Engineer: The target is a MalT-like TPR region domain-containing protein from Microbacteriaceae, possibly just one domain of it. The site is a mostly helical surface near the end of its chain.

The target sequence is: MTSNSLHDTPDLRTAQARLDELGTARSTAAVAERADLLRVLGRLDEALATAEESYRLAFFTGDREDVTAARLRRARVLQDKGSLDRALNEVKACSLAAHTEAWGELEASALYQLASVLVDLRRLEEARSTISELVKLRASQGAPPEQLTALDEALETIMRRMLTEPT

The starting minibinder, 75 residues long, is: MSPEERERRRRRAELYRQAERQALELAKRARDTRRRGGSPEEIAALLEYARQLLAFVPPERFARGMREVRAEARR

Predicted structure:
Amino acid sequence: MTSNSLHDTPDLRTAQARLDELGTARSTAAVAERADLLRVLGRLDEALATAEESYRLAFFTGDREDVTAARLRRARVLQDKGSLDRALNEVKACSLAAHTEAWGELEASALYQLASVLVDLRRLEEARSTISELVKLRASQGAPPEQLTALDEALETIMRRMLTEPT
Amino acid sequence: MSPEERERRRRRAELYRQAERQALELAKRARDTRRRGGSPEEIAALLEYARQLLAFVPPERFARGMREVRAEARR
Repeated sequence: MTSNSLHDTPDLRTAQARLDELGTARSTAAVAERADLLRVLGRLDEALATAEESYRLAFFTGDREDVTAARLRRARVLQDKGSLDRALNEVKACSLAAHTEAWGELEASALYQLASVLVDLRRLEEARSTISELVKLRASQGAPPEQLTALDEALETIMRRMLTEPT
Repeated sequence: MSPEERERRRRRAELYRQAERQALELAKRARDTRRRGGSPEEIAALLEYARQLLAFVPPERFARGMREVRAEARR
């Protein structure tokens, strides 16, 4: 985690306060948010169980984009738990689905997470290539310059690691 | 051009040069491996990694860098 600059750096006090505010709410939105908060707080077994519940609820609704988003959320929990091969497979599936369906924001999220998982796996050229693809996608969406600059800095960070790590 | 943009361009140029230098070192390792009768798989892996480092640089520099890598590996 400390060696993956593509991993989030959460505000734990804010996450705990929001989790307390959600309480026992059981709406589809509340279950999805609870999974994210539990992940951020490091309660990963609970986060996975909640993410699986969120995924089942999304299936029940029939909304294909929501199902894919829930799948991506669960994959992030798998990544944090260290189940990197499973996370990779799930994120790749989500990325392909979002690309095929032209769900632009979800595709961008999936590509960023894909690069993050690849960094955890030490597959740095693939991570670099994935960020390059994401830069192109965000440019085509008209992303603001500061967002493109941030992605370019992520690209440089990956390249710097490639230059310093043995093959 | 702002000072921040100039610094970003300078950092990028240094990374390109580092990639080019390391790619050539990988070619030298591939050359040495070939000369001692080493594994074709190891030679191919070294040259593939050199290509991956050079994929970061602009196309004209990539083409020049790959020509140098191939020439060095054959020496």

How do they meet?

Analyst: All structures and outcomes here are computed predictions, with nothing measured. On binder helix 1, Arg11 forms a salt bridge with target Glu156, and Arg12 with both Asp152 and Glu156. On helix 2, Leu53 and Phe56 cover a hydrophobic patch around target Met159. Throughout, residues numbered above 100 are the target's, and the others are the binder's.

Engineer: The first round combines Gln18Ile, Gln52Arg, Leu53Met and Phe56Asp. Beneficial, detrimental or neutral?

Analyst: Detrimental, by prediction, and the binder shifts. Position 18 moves from Leu163 to Arg128 and Met159, position 52 from Glu125 to Glu156, and position 53 exchanges Met162 for Leu155. Asp56 lies against Leu163 and Thr164, whereas the ring covered Leu155 and Met159. A carboxylate probably suits that greasy patch poorly, though it is only one of four changes. The start remains the parent sequence, our best so far.

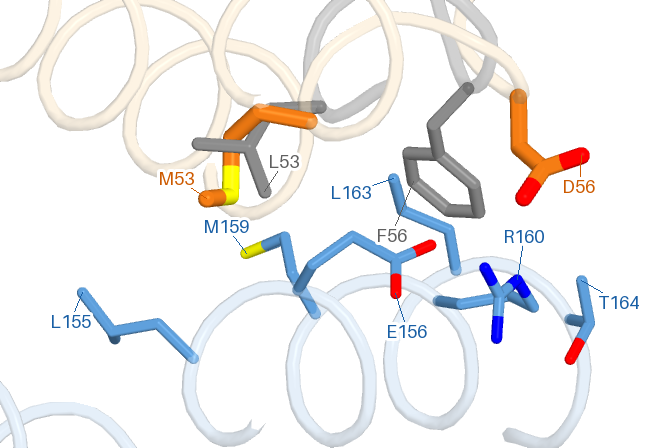
Phe56Asp and Leu53Met near target Leu155, Met159 and Leu163, with the old binder laid onto the new pose, old side chains gray, new ones orange and target residues blue. These views use one predicted model apiece and draw its polar contacts as dashes; the text goes by what most predictions agree on, which may be fewer bonds.

Engineer: Does Gln18Met with Ala55Leu give better affinity than the parent sequence has?

Analyst: No, far poorer predicted affinity, with no reliable placement on the target. In the parent, Gln18 rests on Leu163 and Ala55 just grazes Arg128. Leucine might crowd that arginine, but its effect cannot be separated from the methionine's.

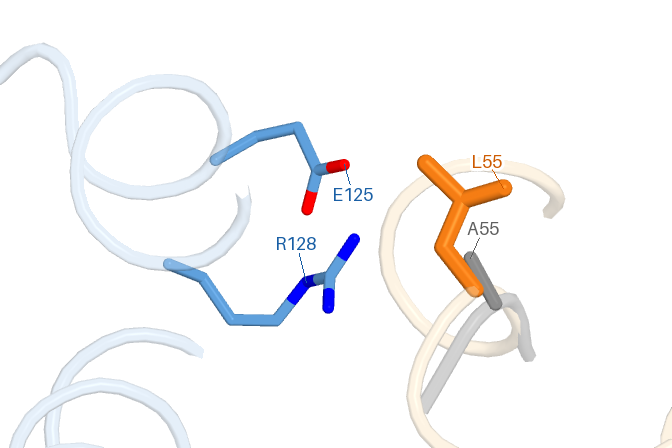
Ala55Leu beside target Glu125 and Arg128, with the variant laid onto the parent's pose.

Engineer: Would you expect Arg8Thr and Arg12His to help the binder engage?

Analyst: No, they should hinder engagement severely. No dependable binding mode emerges. Arg8 normally lies against Thr149, while Arg12 pairs with Asp152 and Glu156. Histidine is shorter and mostly uncharged, so it probably cannot replace those bridges, and shortening position 8 may add to the cost.

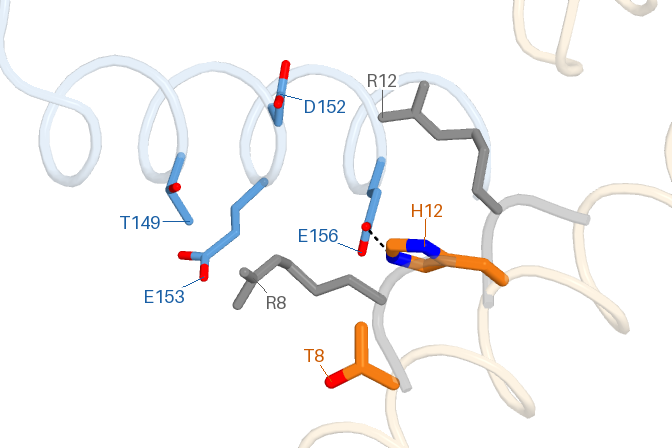
Arg12His and Arg8Thr with target Thr149, Asp152, Glu153 and Glu156.

Engineer: Tag the variant carrying Arg11Ala and Leu53Phe: better, worse or tie.

Analyst: Far worse in the prediction, and its position is uncertain. Alanine relieves Arg11's closeness to the like-charged Arg160, but gives up the bridge to Glu156. A rigid ring may also fit badly where Leu53 meets Met159 and Met162. Either mutation could be responsible.

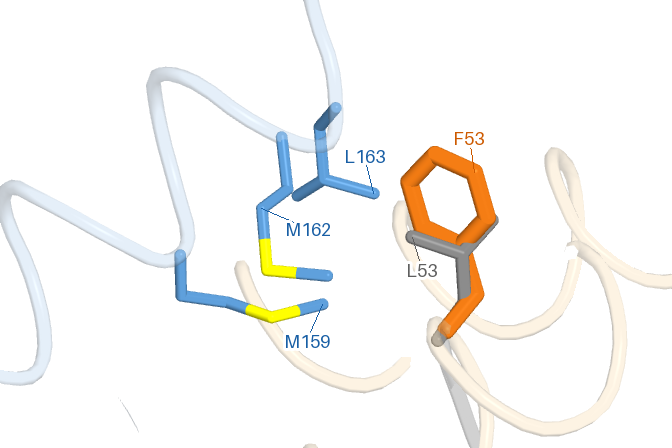
Leu53Phe near target Met159, Met162 and Leu163, superimposed on the parent's pose.

Engineer: How does Ala45Lys affect recognition of the target?

Analyst: Predicted recognition improves, and Lys45 joins the parent sequence. Neither residue at this helix 2 position touches the target steadily, so direct contacts do not explain the gain. Extra positive charge might suit an acidic target, but that is conjecture.

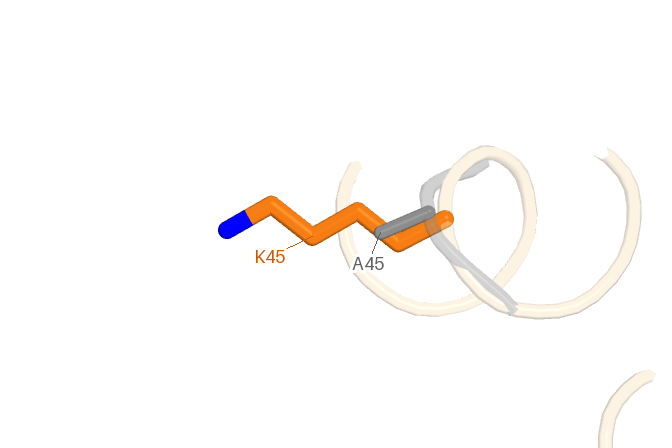
Ala45Lys, with no target residue close enough to draw.

Engineer: Do Arg12Lys, Glu14Arg, Tyr49Arg and Phe56Leu together weaken or strengthen the grip?

Analyst: They weaken the modelled grip, so the parent stays. Lys12 keeps the Asp152 bridge but no longer lies against Glu156, and position 14 has no lasting contact either way. Tyr49's hydrogen bond to the Met162 backbone gives way to bonds from Arg49 to Thr167 and the Glu165 backbone. In this parent, Phe56 touches Arg128, Ile158, Met159 and Met162. Leucine trades Ile158 for Leu163, and binder Leu53 loses Met162. Looser packing may outweigh the new bonds.

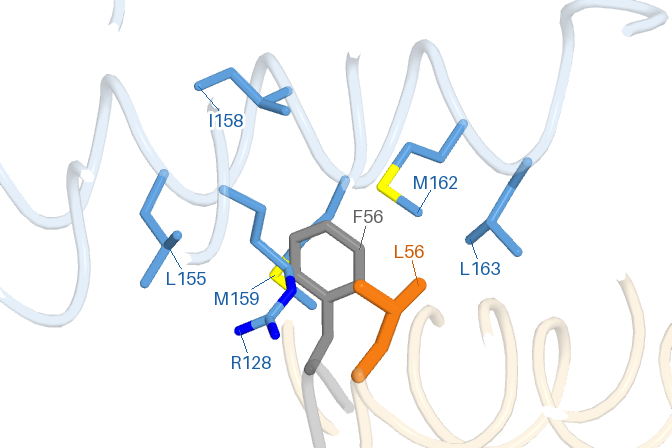
Phe56Leu among target Arg128, Ile158, Met159, Met162 and Leu163.

Engineer: Choose a label for Ala19Leu, Ala27Gly, Tyr49Arg and Gly65Ser together: beneficial, detrimental or neutral.

Analyst: Beneficial, as computed, and all four carry forward. Ala19 on helix 1 hardly reaches Met159 and Leu163, whereas leucine settles against both. Binder Arg12 also gains contact with Met159. Arg49 preserves tyrosine's bond to the Met162 backbone and its contact with Thr167, while positions 27 and 65 have no steady partners. Filling a hydrophobic gap at 19 is a plausible explanation, although this round does not isolate it.

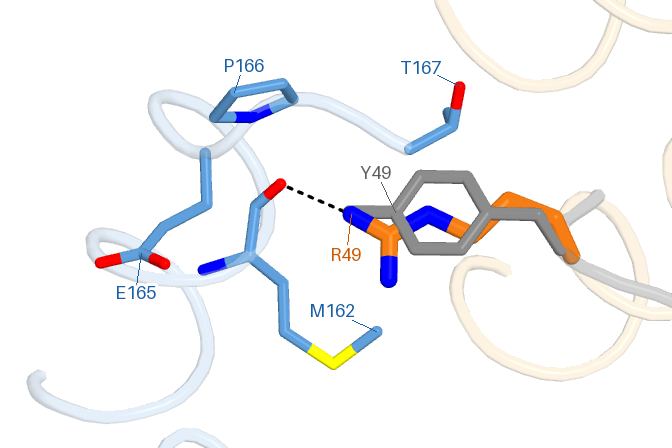
Tyr49Arg beside target Met162, Glu165, Pro166 and Thr167.

Engineer: Do Leu19Tyr, Arg49Lys, Gln52Val and Leu53Val improve on that parent's affinity?

Analyst: No, expected affinity is much poorer, and the binder finds no convincing position. Tyrosine may be too large for Leu19's place against Met159 and Leu163, and lysine may not reproduce Arg49's backbone bond. The valines have less reach than Gln52 on Glu125 and Leu53 on Met162, and they favor helices less.

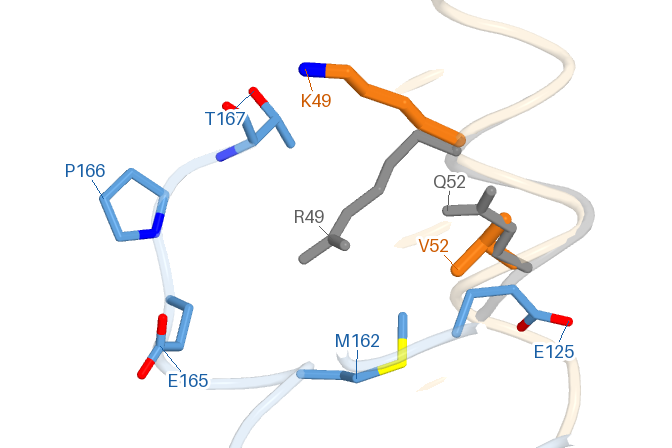
Arg49Lys and Gln52Val near target Glu125, Met162 and Thr167, laid onto the parent's pose.

Engineer: Should Glu4Ser help the binder engage?

Analyst: No, predicted engagement seems about unchanged, and the parent keeps Glu4. Neither side chain makes a persistent target contact from this spot early in helix 1, which fits the result.

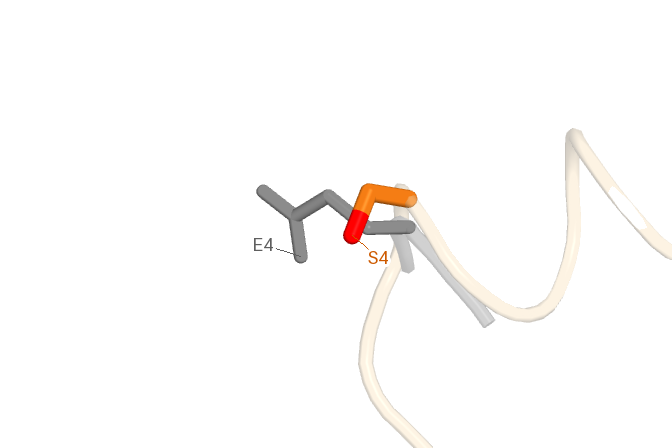
Glu4Ser, with no target residue within drawing range.

Engineer: Is Ala63Glu better, worse or a tie?

Analyst: Roughly a tie in the prediction, so Ala63 stays. This helix 3 position holds no steady contact before or after, and it seems to tolerate the added charge.

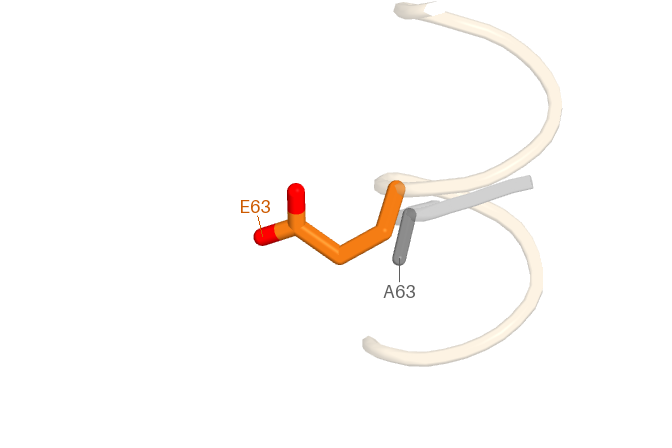
Ala63Glu, with no target residue near enough to show.

Engineer: What happens to recognition with Arg29Leu, Arg49Val, Gln52Asn and Ala55Asp?

Analyst: Modelled recognition suffers greatly, and the binder docks differently. Position 29, which only brushes Thr167 in the parent, now meets Lys136. Val49 leaves Met162 and Thr167 for Asp152, Asn52 leaves Glu125 to hydrogen-bond with Asp152, and Asp55 loses alanine's contact with Arg128. The new contacts apparently fail to compensate for the old arrangement of helix 2.

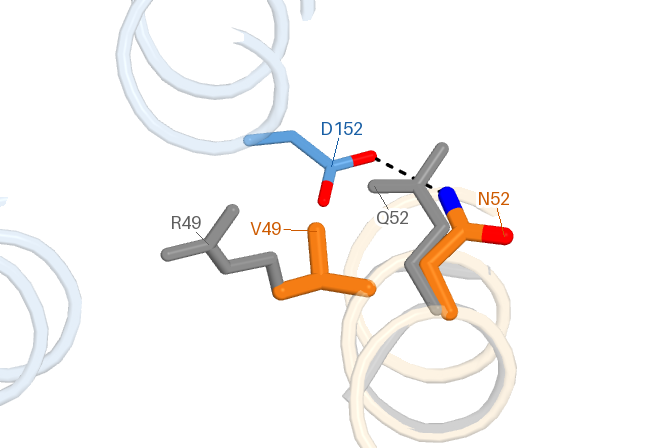
Arg49Val and Gln52Asn beside target Asp152, with the old binder laid onto the new pose.

Engineer: Is the grip stronger or weaker with Arg11His, Arg29Tyr, Arg49Thr and Phe56Ile?

Analyst: Much weaker, by prediction, with no trustworthy structure for the complex. Arg29 has little contact to lose, but the other changes put Arg11's salt bridge, Arg49's backbone bond and Phe56's broad packing at risk together. Their smaller replacements probably fall short, though no single one can be blamed.

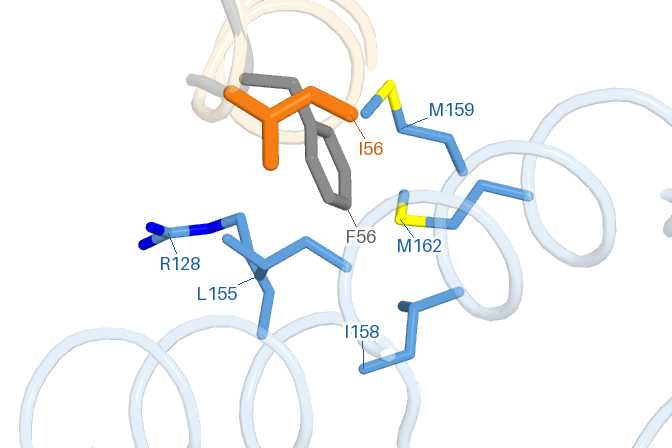
Phe56Ile near target Arg128, Leu155, Ile158, Met159 and Met162, overlaid on the parent's pose.

Engineer: Which label fits Arg12Leu alone: beneficial, detrimental or neutral?

Analyst: Strongly detrimental, as computed, leaving no well-defined binding mode. Arg12 bridges to Asp152 and Glu156 while lying against Glu156 and Met159. Leucine offers hydrocarbon but no charge, so this single mutation suggests that reaching the acidic pair is central.

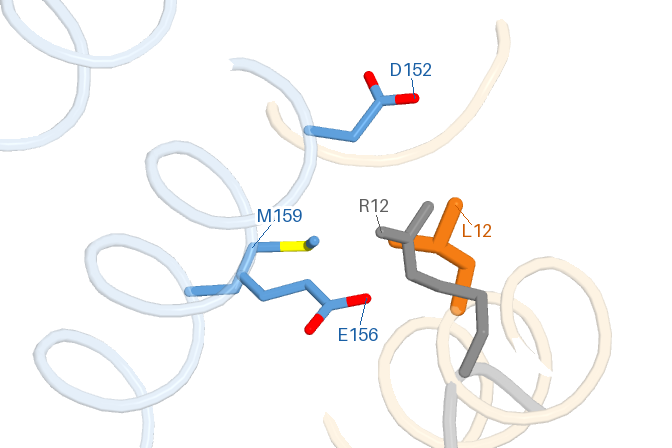
Arg12Leu with target Asp152, Glu156 and Met159.

Engineer: Does Gln22Met give better affinity than the parent sequence?

Analyst: No, predicted affinity is far poorer, and the placement becomes unreliable. Gln22 on helix 1 both rests on Leu163 and hydrogen-bonds to its backbone. Methionine is similar in size but lacks the amide, which points to that bond as the likely loss.

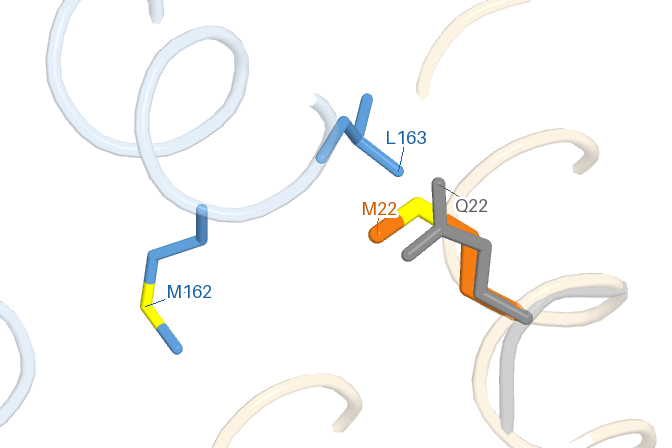
Gln22Met beside target Met162 and Leu163, with the variant set onto the parent's pose.

Engineer: Would you expect Ser39Ala with Val57Leu to help engagement?

Analyst: Yes, they are predicted to help greatly, and both enter the parent sequence. Both sit in loops, without steady target contact before or after. Elsewhere, binder Arg51 gains a salt bridge to Glu125. The mutations may adjust how helix 2 sits, but their own contacts do not explain the gain, and neither is tested alone.

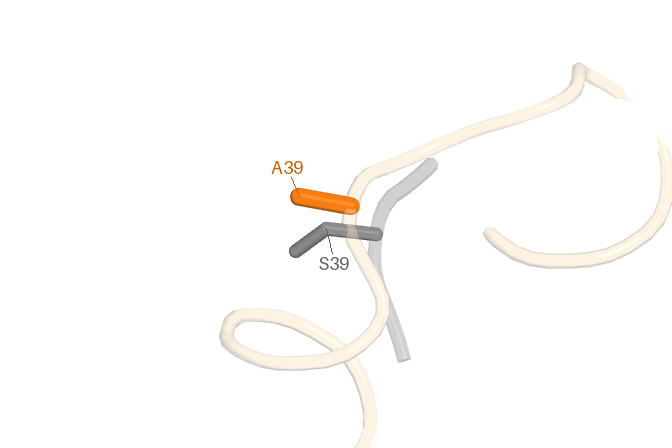
Ser39Ala, with no target residue close enough to appear.

Engineer: Tag Leu15Ala: better, worse or tie.

Analyst: Far worse in predicted binding, with no secure position on the target. Leu15 on helix 1 lies against Glu156 and Met159. Trimming it to a methyl group probably leaves a gap where the acidic and hydrophobic patches meet.

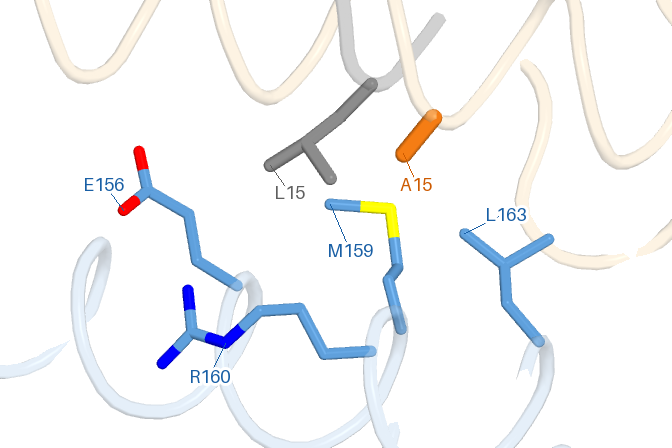
Leu15Ala near target Glu156, Met159, Arg160 and Leu163.

Engineer: Which design is best overall?

Analyst: The one carrying Ala19Leu, Ala27Gly, Ser39Ala, Ala45Lys, Tyr49Arg, Val57Leu and Gly65Ser. It is predicted to bind far better than the start, with a confidently modelled interface.

Its sequence is: MSPEERERRRRRAELYRQLERQALELGKRARDTRRRGGAPEEIAKLLERARQLLAFLPPERFARSMREVRAEARR

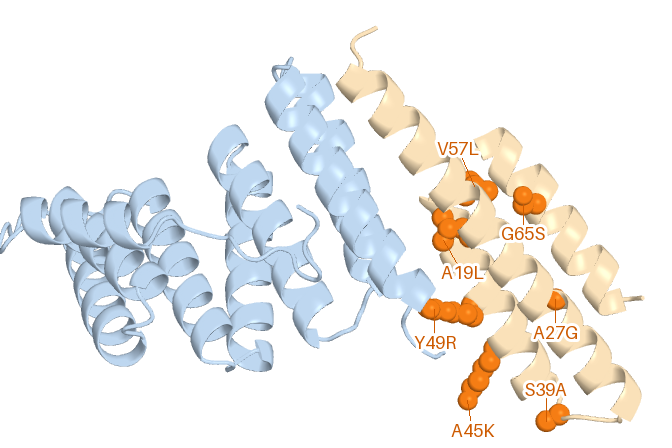
The whole final complex, with the target pale blue, the binder pale orange and side chains that differ from the start as orange spheres.

Engineer: What does this target want from a binder?

Analyst: The predictions most clearly favor three helix 1 residues, each supported by a single mutation. They are a long, positive Arg12 for Asp152 and Glu156, a bulky hydrophobic Leu15 against Glu156 and Met159, and the amide of Gln22 for the Leu163 backbone.

With less certainty, since the evidence comes from combined mutations, they favor Leu19, Leu53 and aromatic Phe56 over the patch around Met159, Met162 and Leu163. Around that patch, Arg49 bonds to the target's backbone, Arg11 pairs with Glu156 and Arg51 with Glu125. Positions without direct contact matter too, so Lys45 and the Ala39 and Leu57 pair are worth keeping.

They disfavor removing the charge at 12, shrinking 15 or losing the amide at 22. Charged or smaller residues at 56, short ones at 49, rings at 19 or 53 and larger residues at 55 also call for caution, though each appears only alongside other changes.